The binder, a helical miniprotein of 67 residues, covered a largely helical surface of a DUF7344 domain-containing protein from Haloarculaceae, where aromatic and small nonpolar residues lay among acidic ones beside a loop. All structures and binding outcomes described here were computed, and none was measured.

Target sequence: MTNDRSTMELEAAVGQGNESVSPAVAEVLSEPYNRYVLRYLHEHPTARVEELVDVVFGAEVAESDSVATPANREPVCFSLRNTVLPELDERDYVDFDPDEQTVARADVPEDAFTAMGIDE

Starting binder sequence: SRELMLELVRRFLNGEDEETIRRELEREFGFSDREFRKFRNIAKEWAAEGKEDIHIAGVFLGMYLFR

Computed backbone of the complex, before any changes:
């Protein structure tokens, strides 16, 4: 017999395959850049790619206390354009338009936002 | 908001008094003295490298939103 409420909340925070968060959602939320993008798009449903790059880089600087030079932005830009945004688009979480360099929030599971601490 | 952060970045880069900017960053975004030192250093370095104020403001907005 276990005291499961704390365990369930920790599993949801870690992104385990609990009943309210699928394994696919948990996998997406395990990556910080995915979380930063989706959290930003919750409040800003449409954004330009360069806007997301700046915001995600700022988040990384805040979390890791790293130096925020323009050169250190480049890996973030590359990752968003070539990995993060295409993969979120493939999952239908966002609509990524590489010609216009725009991103729109699409079919993000509400449990993904709840797992990230977003209630609205 | 992004517009407010952009305004503060522009005022700072245009040479407005740094204590005035520090107090507004503290009031509007909750920035500590340490975060203001990051603001100052980043804004100056990025501007010197030709980065536009909109990108500088976006970085600080990200730092605020996810701190």
């Amino acid at each position: 017999m276990t005291n499961d409420r704390s365990t369930m909340e920790l599993e949801a925070a870690v992104g385990q395959g609990n009943e309210s968060v699928s394994p696919a959602v948990a996998e997406v939320l395990s990556e910080p850049y995915n979380r930063y993008v989706l959290r930003y798009l919750h409040e800003h449903p449409t954004a330009r790619v360069e806007e997301l790059v700046d915001v995600v880089f700022g988040a990384e600087v805040a979390e890791s206390d790293s130096v925020a030079t323009p050169a250190n932005r480049e890996p973030v830009c590359f990752s968003l354009r070539n990995t993060v945004l295409p993969e979120l688009d493939e999952r239908d979480y966002v609509d990524f338009d590489p010609d216009e360099q725009t991103v729109a929030r699409a079919d993000v599971p509400e449990d993904a936002f709840t797992a990230m601490g977003i209630d609205e | 908001s992004r517009e407010l952060m952009l305004e503060l970045v522009r005022r700072f880069l245009n040479g407005e008094d740094e204590e005035t900017i520090r107090r507004e960053l503290e009031r509007e975004f909750g920035f500590s003295d340490r975060e203001f030192r990051k603001f100052r250093n980043i804004a100056k370095e990025w501007a010197a490298e030709g980065k536009e104020d909109i990108h500088i403001a976006g970085v600080f907005l990200g730092m605020y939103l996810f701190r």

The binder's fourth helix laid His55, Val59, Met63, Leu65 and Phe66 against the target's helices, while its third helix reached the target stretch from Asp65 to Pro70. Each mutant was built on the best design so far, and only improvements were carried forward.

The first swap, Arg2→Ala, removed a side chain in the binder's first helix that formed a salt bridge with target Glu51. The mutant showed about the same predicted affinity as the starting design. Ala2 made no lasting contact, suggesting that the salt bridge contributed little.

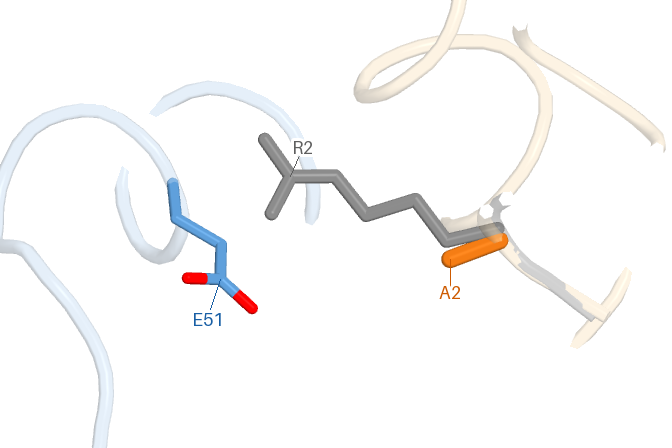
Arg2→Ala beside target Glu51, with the old side chain in gray, the new one in orange and target residues in blue. In every panel, a dashed line is a polar contact in that particular model; the text counts only contacts that most of the models share.

Gly62→Asp placed a charge in the fourth helix, where glycine had grazed target Val55, Gly58 and Ala59. The computed verdict was severe impairment. The binder shifted, Asp62 met target Tyr40, and the salt bridges of binder Arg2 and Arg34 broke. This close, nonpolar spot probably offered a carboxylate neither room nor solvation.

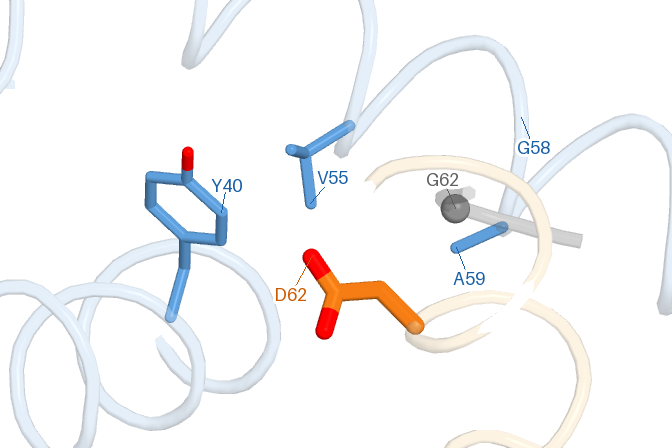
Gly62→Asp with target Tyr40, Val55, Gly58 and Ala59.

Arg2→Lys + Glu49→Leu + Val59→Ala changed the residues touching, respectively, target Glu51, Pro70, and Asp54 with Phe57. The binder was predicted to stick less tightly. Lys2 kept the salt bridge, but Leu49 left Pro70, Ala59 only skimmed the surface, and binder Trp46 lost target Ala68. Reduced packing was a plausible cause, although no swap was isolated.

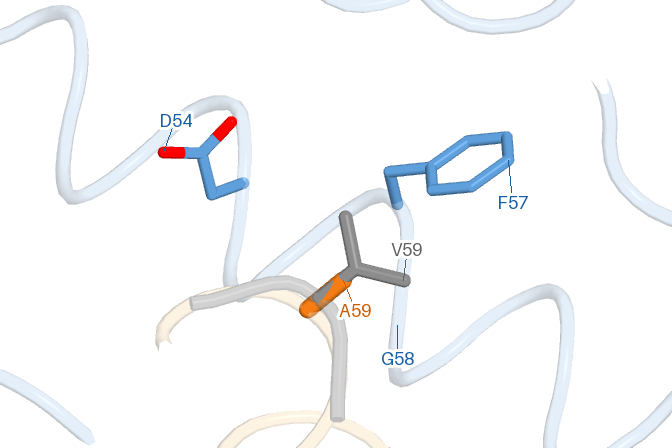
Val59→Ala with target Asp54, Phe57 and Gly58.

Ile54→Leu altered a fourth-helix residue that just brushed target Asp54. The swap was neutral for modelled binding. Leucine remained equally peripheral, which may explain why the different branching mattered little.

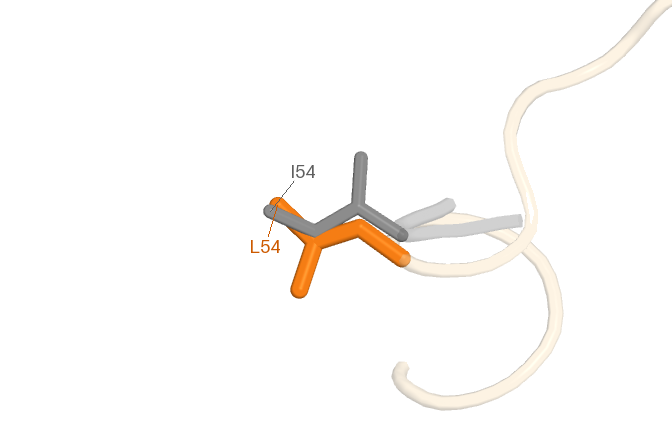
Ile54→Leu, with no target residue close enough to be drawn.

In Trp46→Val + Val59→Ala + Phe66→Val, the tryptophan had rested against target Phe57, Ala68, Thr69, Pro70 and Arg73, the valine against Asp54 and Phe57, and the phenylalanine against Tyr36, Arg39, Val55 and Ala59. Predicted affinity declined. The binder moved, with Val46 out of steady contact, Ala59 scarcely engaged, and Val66 touching target Tyr36, Ala59 and Glu63. Together, the smaller side chains probably covered too little surface.

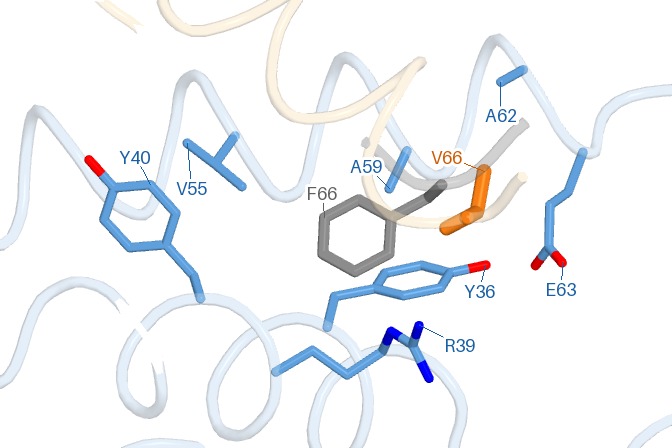
Phe66→Val amid target residues including Tyr36, Arg39, Val55, Ala59 and Glu63.

Gly62→Ser added a small polar side chain where glycine lay close to target Val55, Gly58 and Ala59. Computationally, this mutant bound less well than the starting design. Serine hydrogen-bonded to the backbone of target Val55 and Ala59, yet the binder shifted and lost its salt bridges to target Asp65. Since aspartate had also displaced the binder, space here seemed very limited.

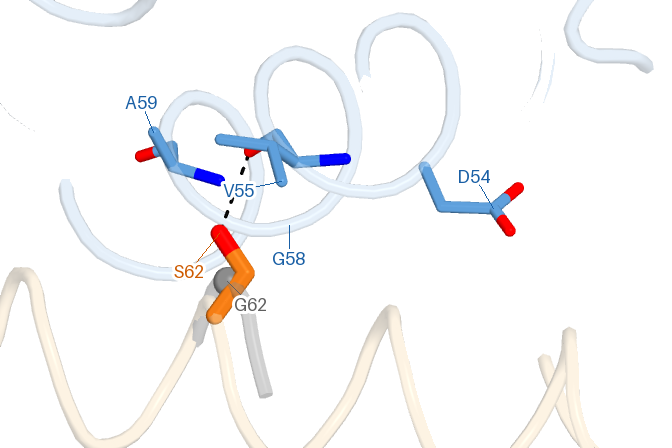
Gly62→Ser with target Asp54, Val55, Gly58 and Ala59.

Met63→Asn replaced a fourth-helix side chain lying across target Gly58, Val61 and Ala62. The mutant showed a loss in predicted affinity. Asparagine kept Gly58 and Ala62 but missed Val61, and its short polar amide probably suited this nonpolar patch poorly.

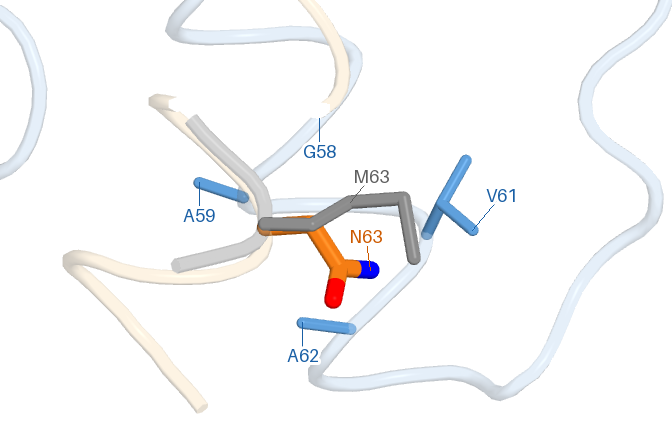
Met63→Asn with target Gly58, Ala59, Val61 and Ala62.

Trp46→His + Ile54→His + Met63→His changed the ring spanning target Phe57 and the loop, the residue brushing target Asp54, and the methionine over target Gly58. The predicted result was impaired binding. His46 retained only Phe57, His54 stayed marginal, and His63 touched target Val61 and Ala62 but not Gly58. The loss may have reflected poorer nonpolar coverage, but could not be assigned to one histidine.

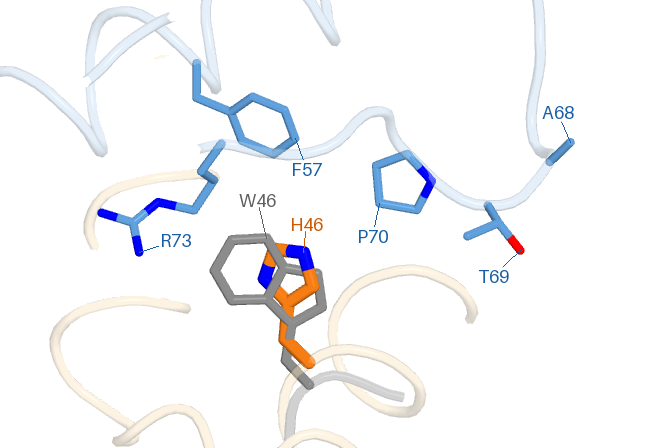
Trp46→His with target Phe57, Ala68, Thr69, Pro70 and Arg73.

Trp46→Phe exchanged the same third-helix indole, which also hydrogen-bonded to the backbone of target Ala68. The binder was predicted to stick more tightly, and this mutant became the best design so far. Phe46 kept target Phe57, Thr69 and Pro70 without that hydrogen bond, while binder Lys38 traded its salt bridge with target Asp65 for backbone hydrogen bonds. A compact, nonpolar ring apparently fitted this site better.

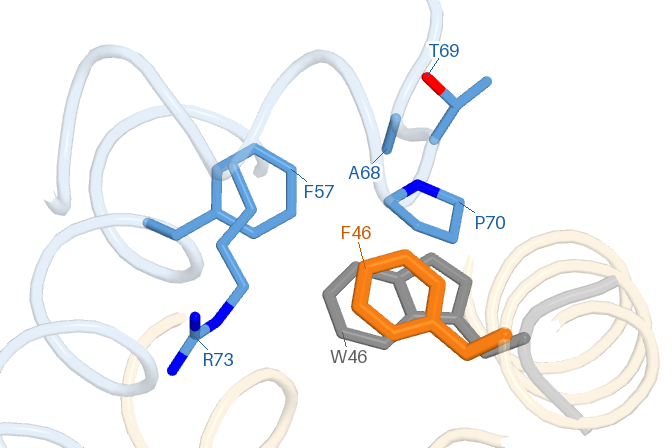
Trp46→Phe with target Phe57, Ala68, Thr69, Pro70 and Arg73.

On that background, Lys38→Trp replaced the third-helix lysine that bonded to the backbone of target Val61 and Ser64. The swap was unfavorable for computed binding. Tryptophan leaned on target Val61, Ala62 and Asp65 without those bonds, and binder Met63 lost Val61. Added bulk seemed a poor substitute for a flexible, positively charged donor beside an acidic loop.

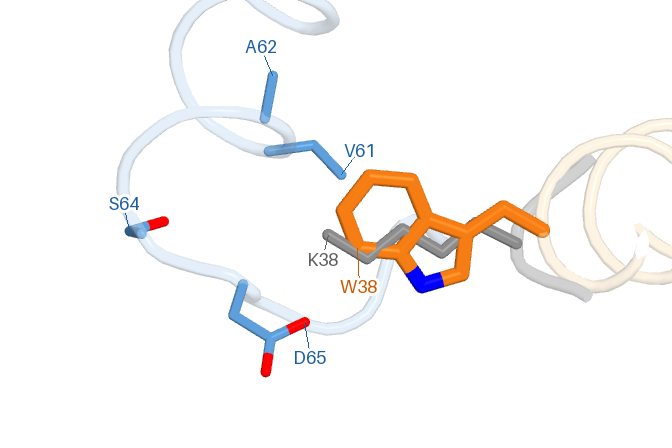
Lys38→Trp with target Val61, Ala62, Ser64 and Asp65.

Val59→Ala + Met63→Leu + Phe66→Leu altered the fourth-helix face that ran along the target from Asp54 to Ala62 and reached Tyr36 and Arg39. Predicted affinity fell sharply. The binder could no longer be placed reliably, so its new contacts were unknown. The original side chains probably anchored it collectively.

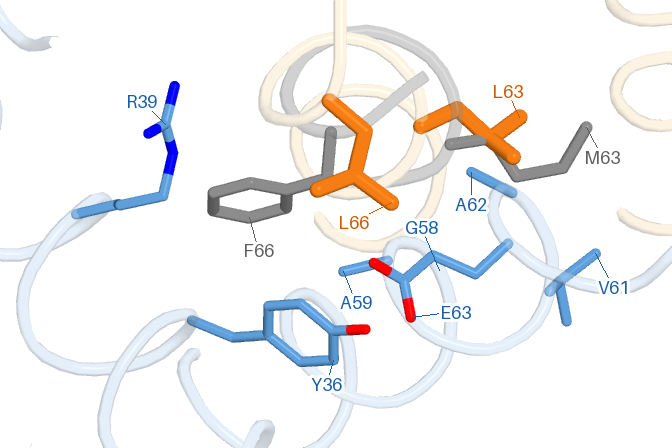
Phe66→Leu and Met63→Leu amid target residues including Tyr36, Arg39, Gly58 and Val61.

His55→Tyr enlarged a fourth-helix residue that touched target Glu50 and hydrogen-bonded to target Asp54. Computationally, the mutant bound far less well than the best design so far. No dependable arrangement of the complex emerged, but tyrosine may have been too long to reproduce histidine's fit against these acidic residues.

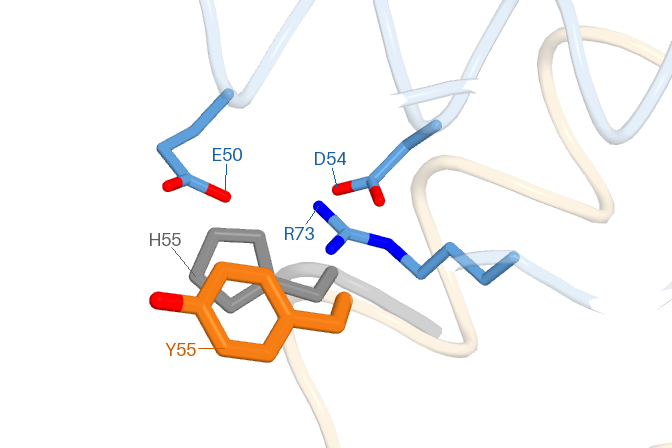
His55→Tyr with target Glu50, Asp54 and Arg73.

Phe66→Trp expanded the ring seated among target Tyr36, Arg39, Val55 and Ala59. The mutant showed a large loss in predicted affinity. Tryptophan touched the same residues, but binder Arg2 and His55 lost their packing against target Glu51 and Glu50, respectively. The larger ring may have disturbed the fit farther along the interface.

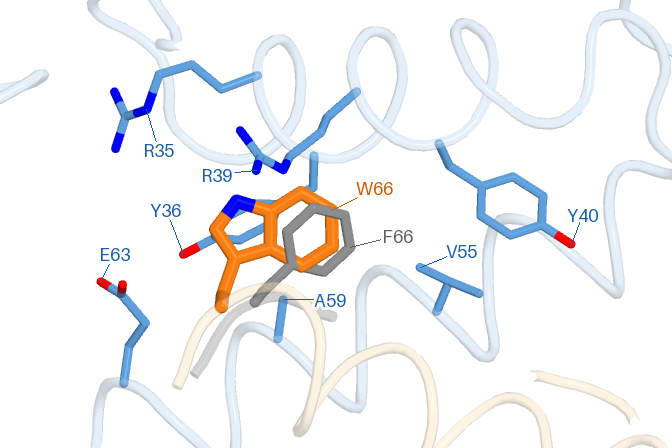
Phe66→Trp amid target residues including Tyr36, Arg39, Val55 and Ala59.

Val59→Ile lengthened the side chain resting on target Asp54 and Phe57. The computed verdict was improvement, and the swap was carried forward alongside Phe46. Isoleucine had the same partners, so the contacts alone did not explain the gain, although its extra carbon may have filled the space more completely.

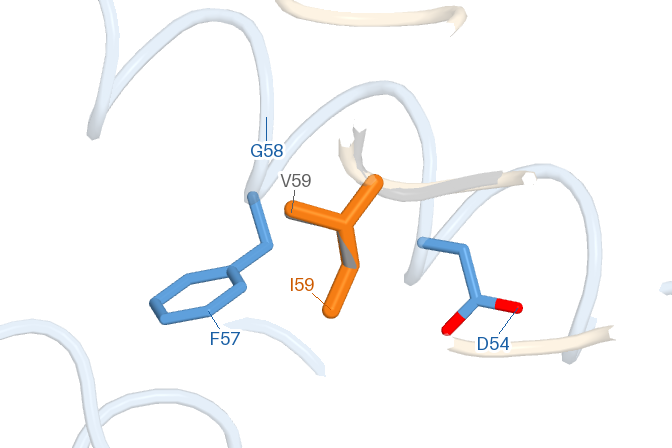
Val59→Ile with target Asp54, Phe57 and Gly58.

Next came Arg2→Glu + Glu26→Leu + Ile42→Met. Arg2 by then engaged target Tyr40 as well as Glu51, Glu26 in the second helix had no regular target partner, and Ile42 in the third touched target Ala68. The mutant was predicted to stick more tightly and became the best design so far. Glu2 hydrogen-bonded to target His44, Leu26 stayed off the interface, and Met42 kept Ala68. Binder Phe46 gained target Arg73, while Met63 lost target Ala62. The new contacts may have helped, but no single swap could be credited.

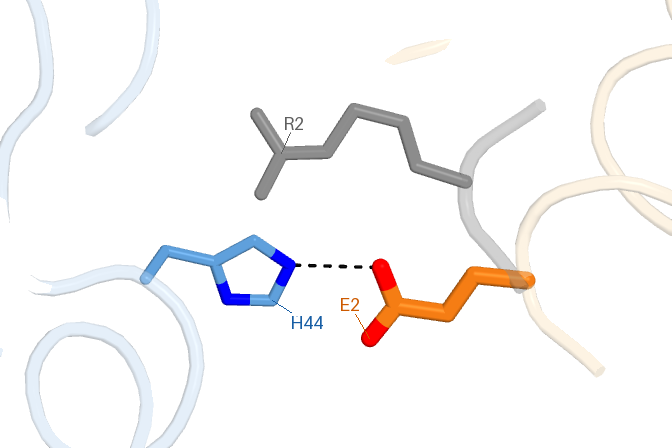
Arg2→Glu beside target His44, with the old binder laid onto the new pose.

Asp53→Pro changed a residue early in the fourth helix that had no persistent target contact. The swap was unfavorable for predicted binding. Proline made no such contact either, but the interface rearranged, with binder Phe46 losing target Arg73 and binder Lys51 losing target Pro70. Its constrained backbone may have altered how the third and fourth helices sat together.

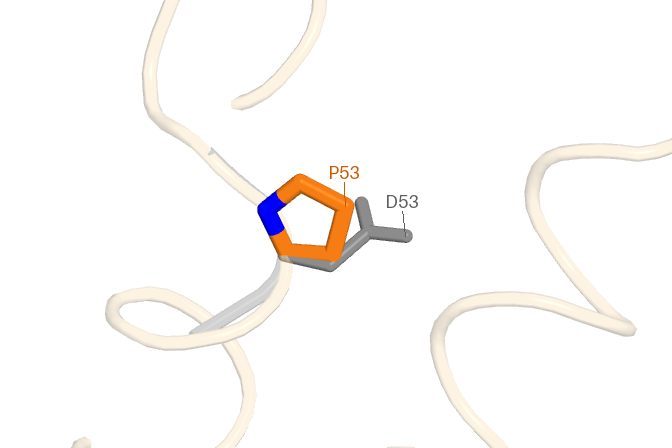
Asp53→Pro, with no target residue near enough to be shown.

Ser1→Pro replaced the binder's amino-terminal residue, which likewise had no stable target partner. Computed affinity declined steeply. Proline also stayed off the target, and the contacts gained elsewhere, binder Met63 with target Ala62 and binder Phe66 with target Tyr40, did not explain the result.

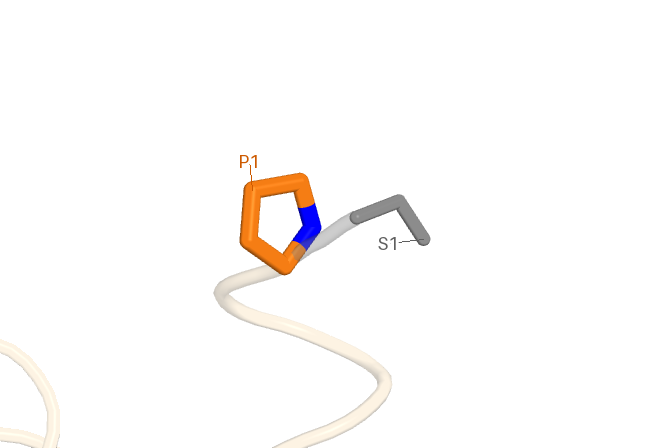
Ser1→Pro, with the old binder laid onto the new pose and no target residue close enough to be drawn.

The best design overall carried Arg2→Glu + Glu26→Leu + Ile42→Met + Trp46→Phe + Val59→Ile. It was predicted to bind far better than the starting design, with a confidently modelled interface.

Final binder sequence: SEELMLELVRRFLNGEDEETIRRELLREFGFSDREFRKFRNMAKEFAAEGKEDIHIAGIFLGMYLFR

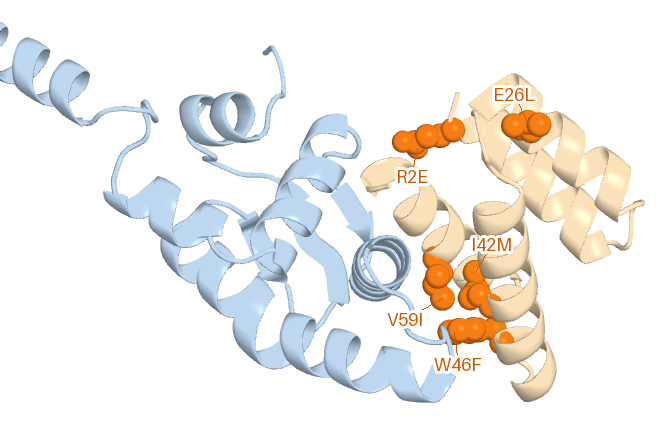
The final complex, with the target in pale blue, the binder in pale orange and side chains that differ from the start as orange spheres.

Taken together, the predictions favored a closely fitted fourth helix on the binder: histidine at 55 to bond with target Asp54, isoleucine at 59 against target Asp54 and Phe57, glycine at 62 where the helices approached, a long nonpolar methionine at 63 over target Gly58 and Val61, and phenylalanine at 66 beside target Tyr36 and Arg39. On the third helix, they favored phenylalanine at 46 against target Phe57 and Pro70, and a lysine at 38 to donate hydrogen bonds to the target backbone. The salt bridge from binder position 2 appeared dispensable, and Glu2, Leu26 and Met42 were supported only as a set. The predictions disfavored aspartate or serine at 62, a short polar residue at 63, bulkier aromatics at 38, 55 or 66, trimming several nonpolar contact residues at once, and proline at 1 or 53, even though neither of those positions steadily touched the target.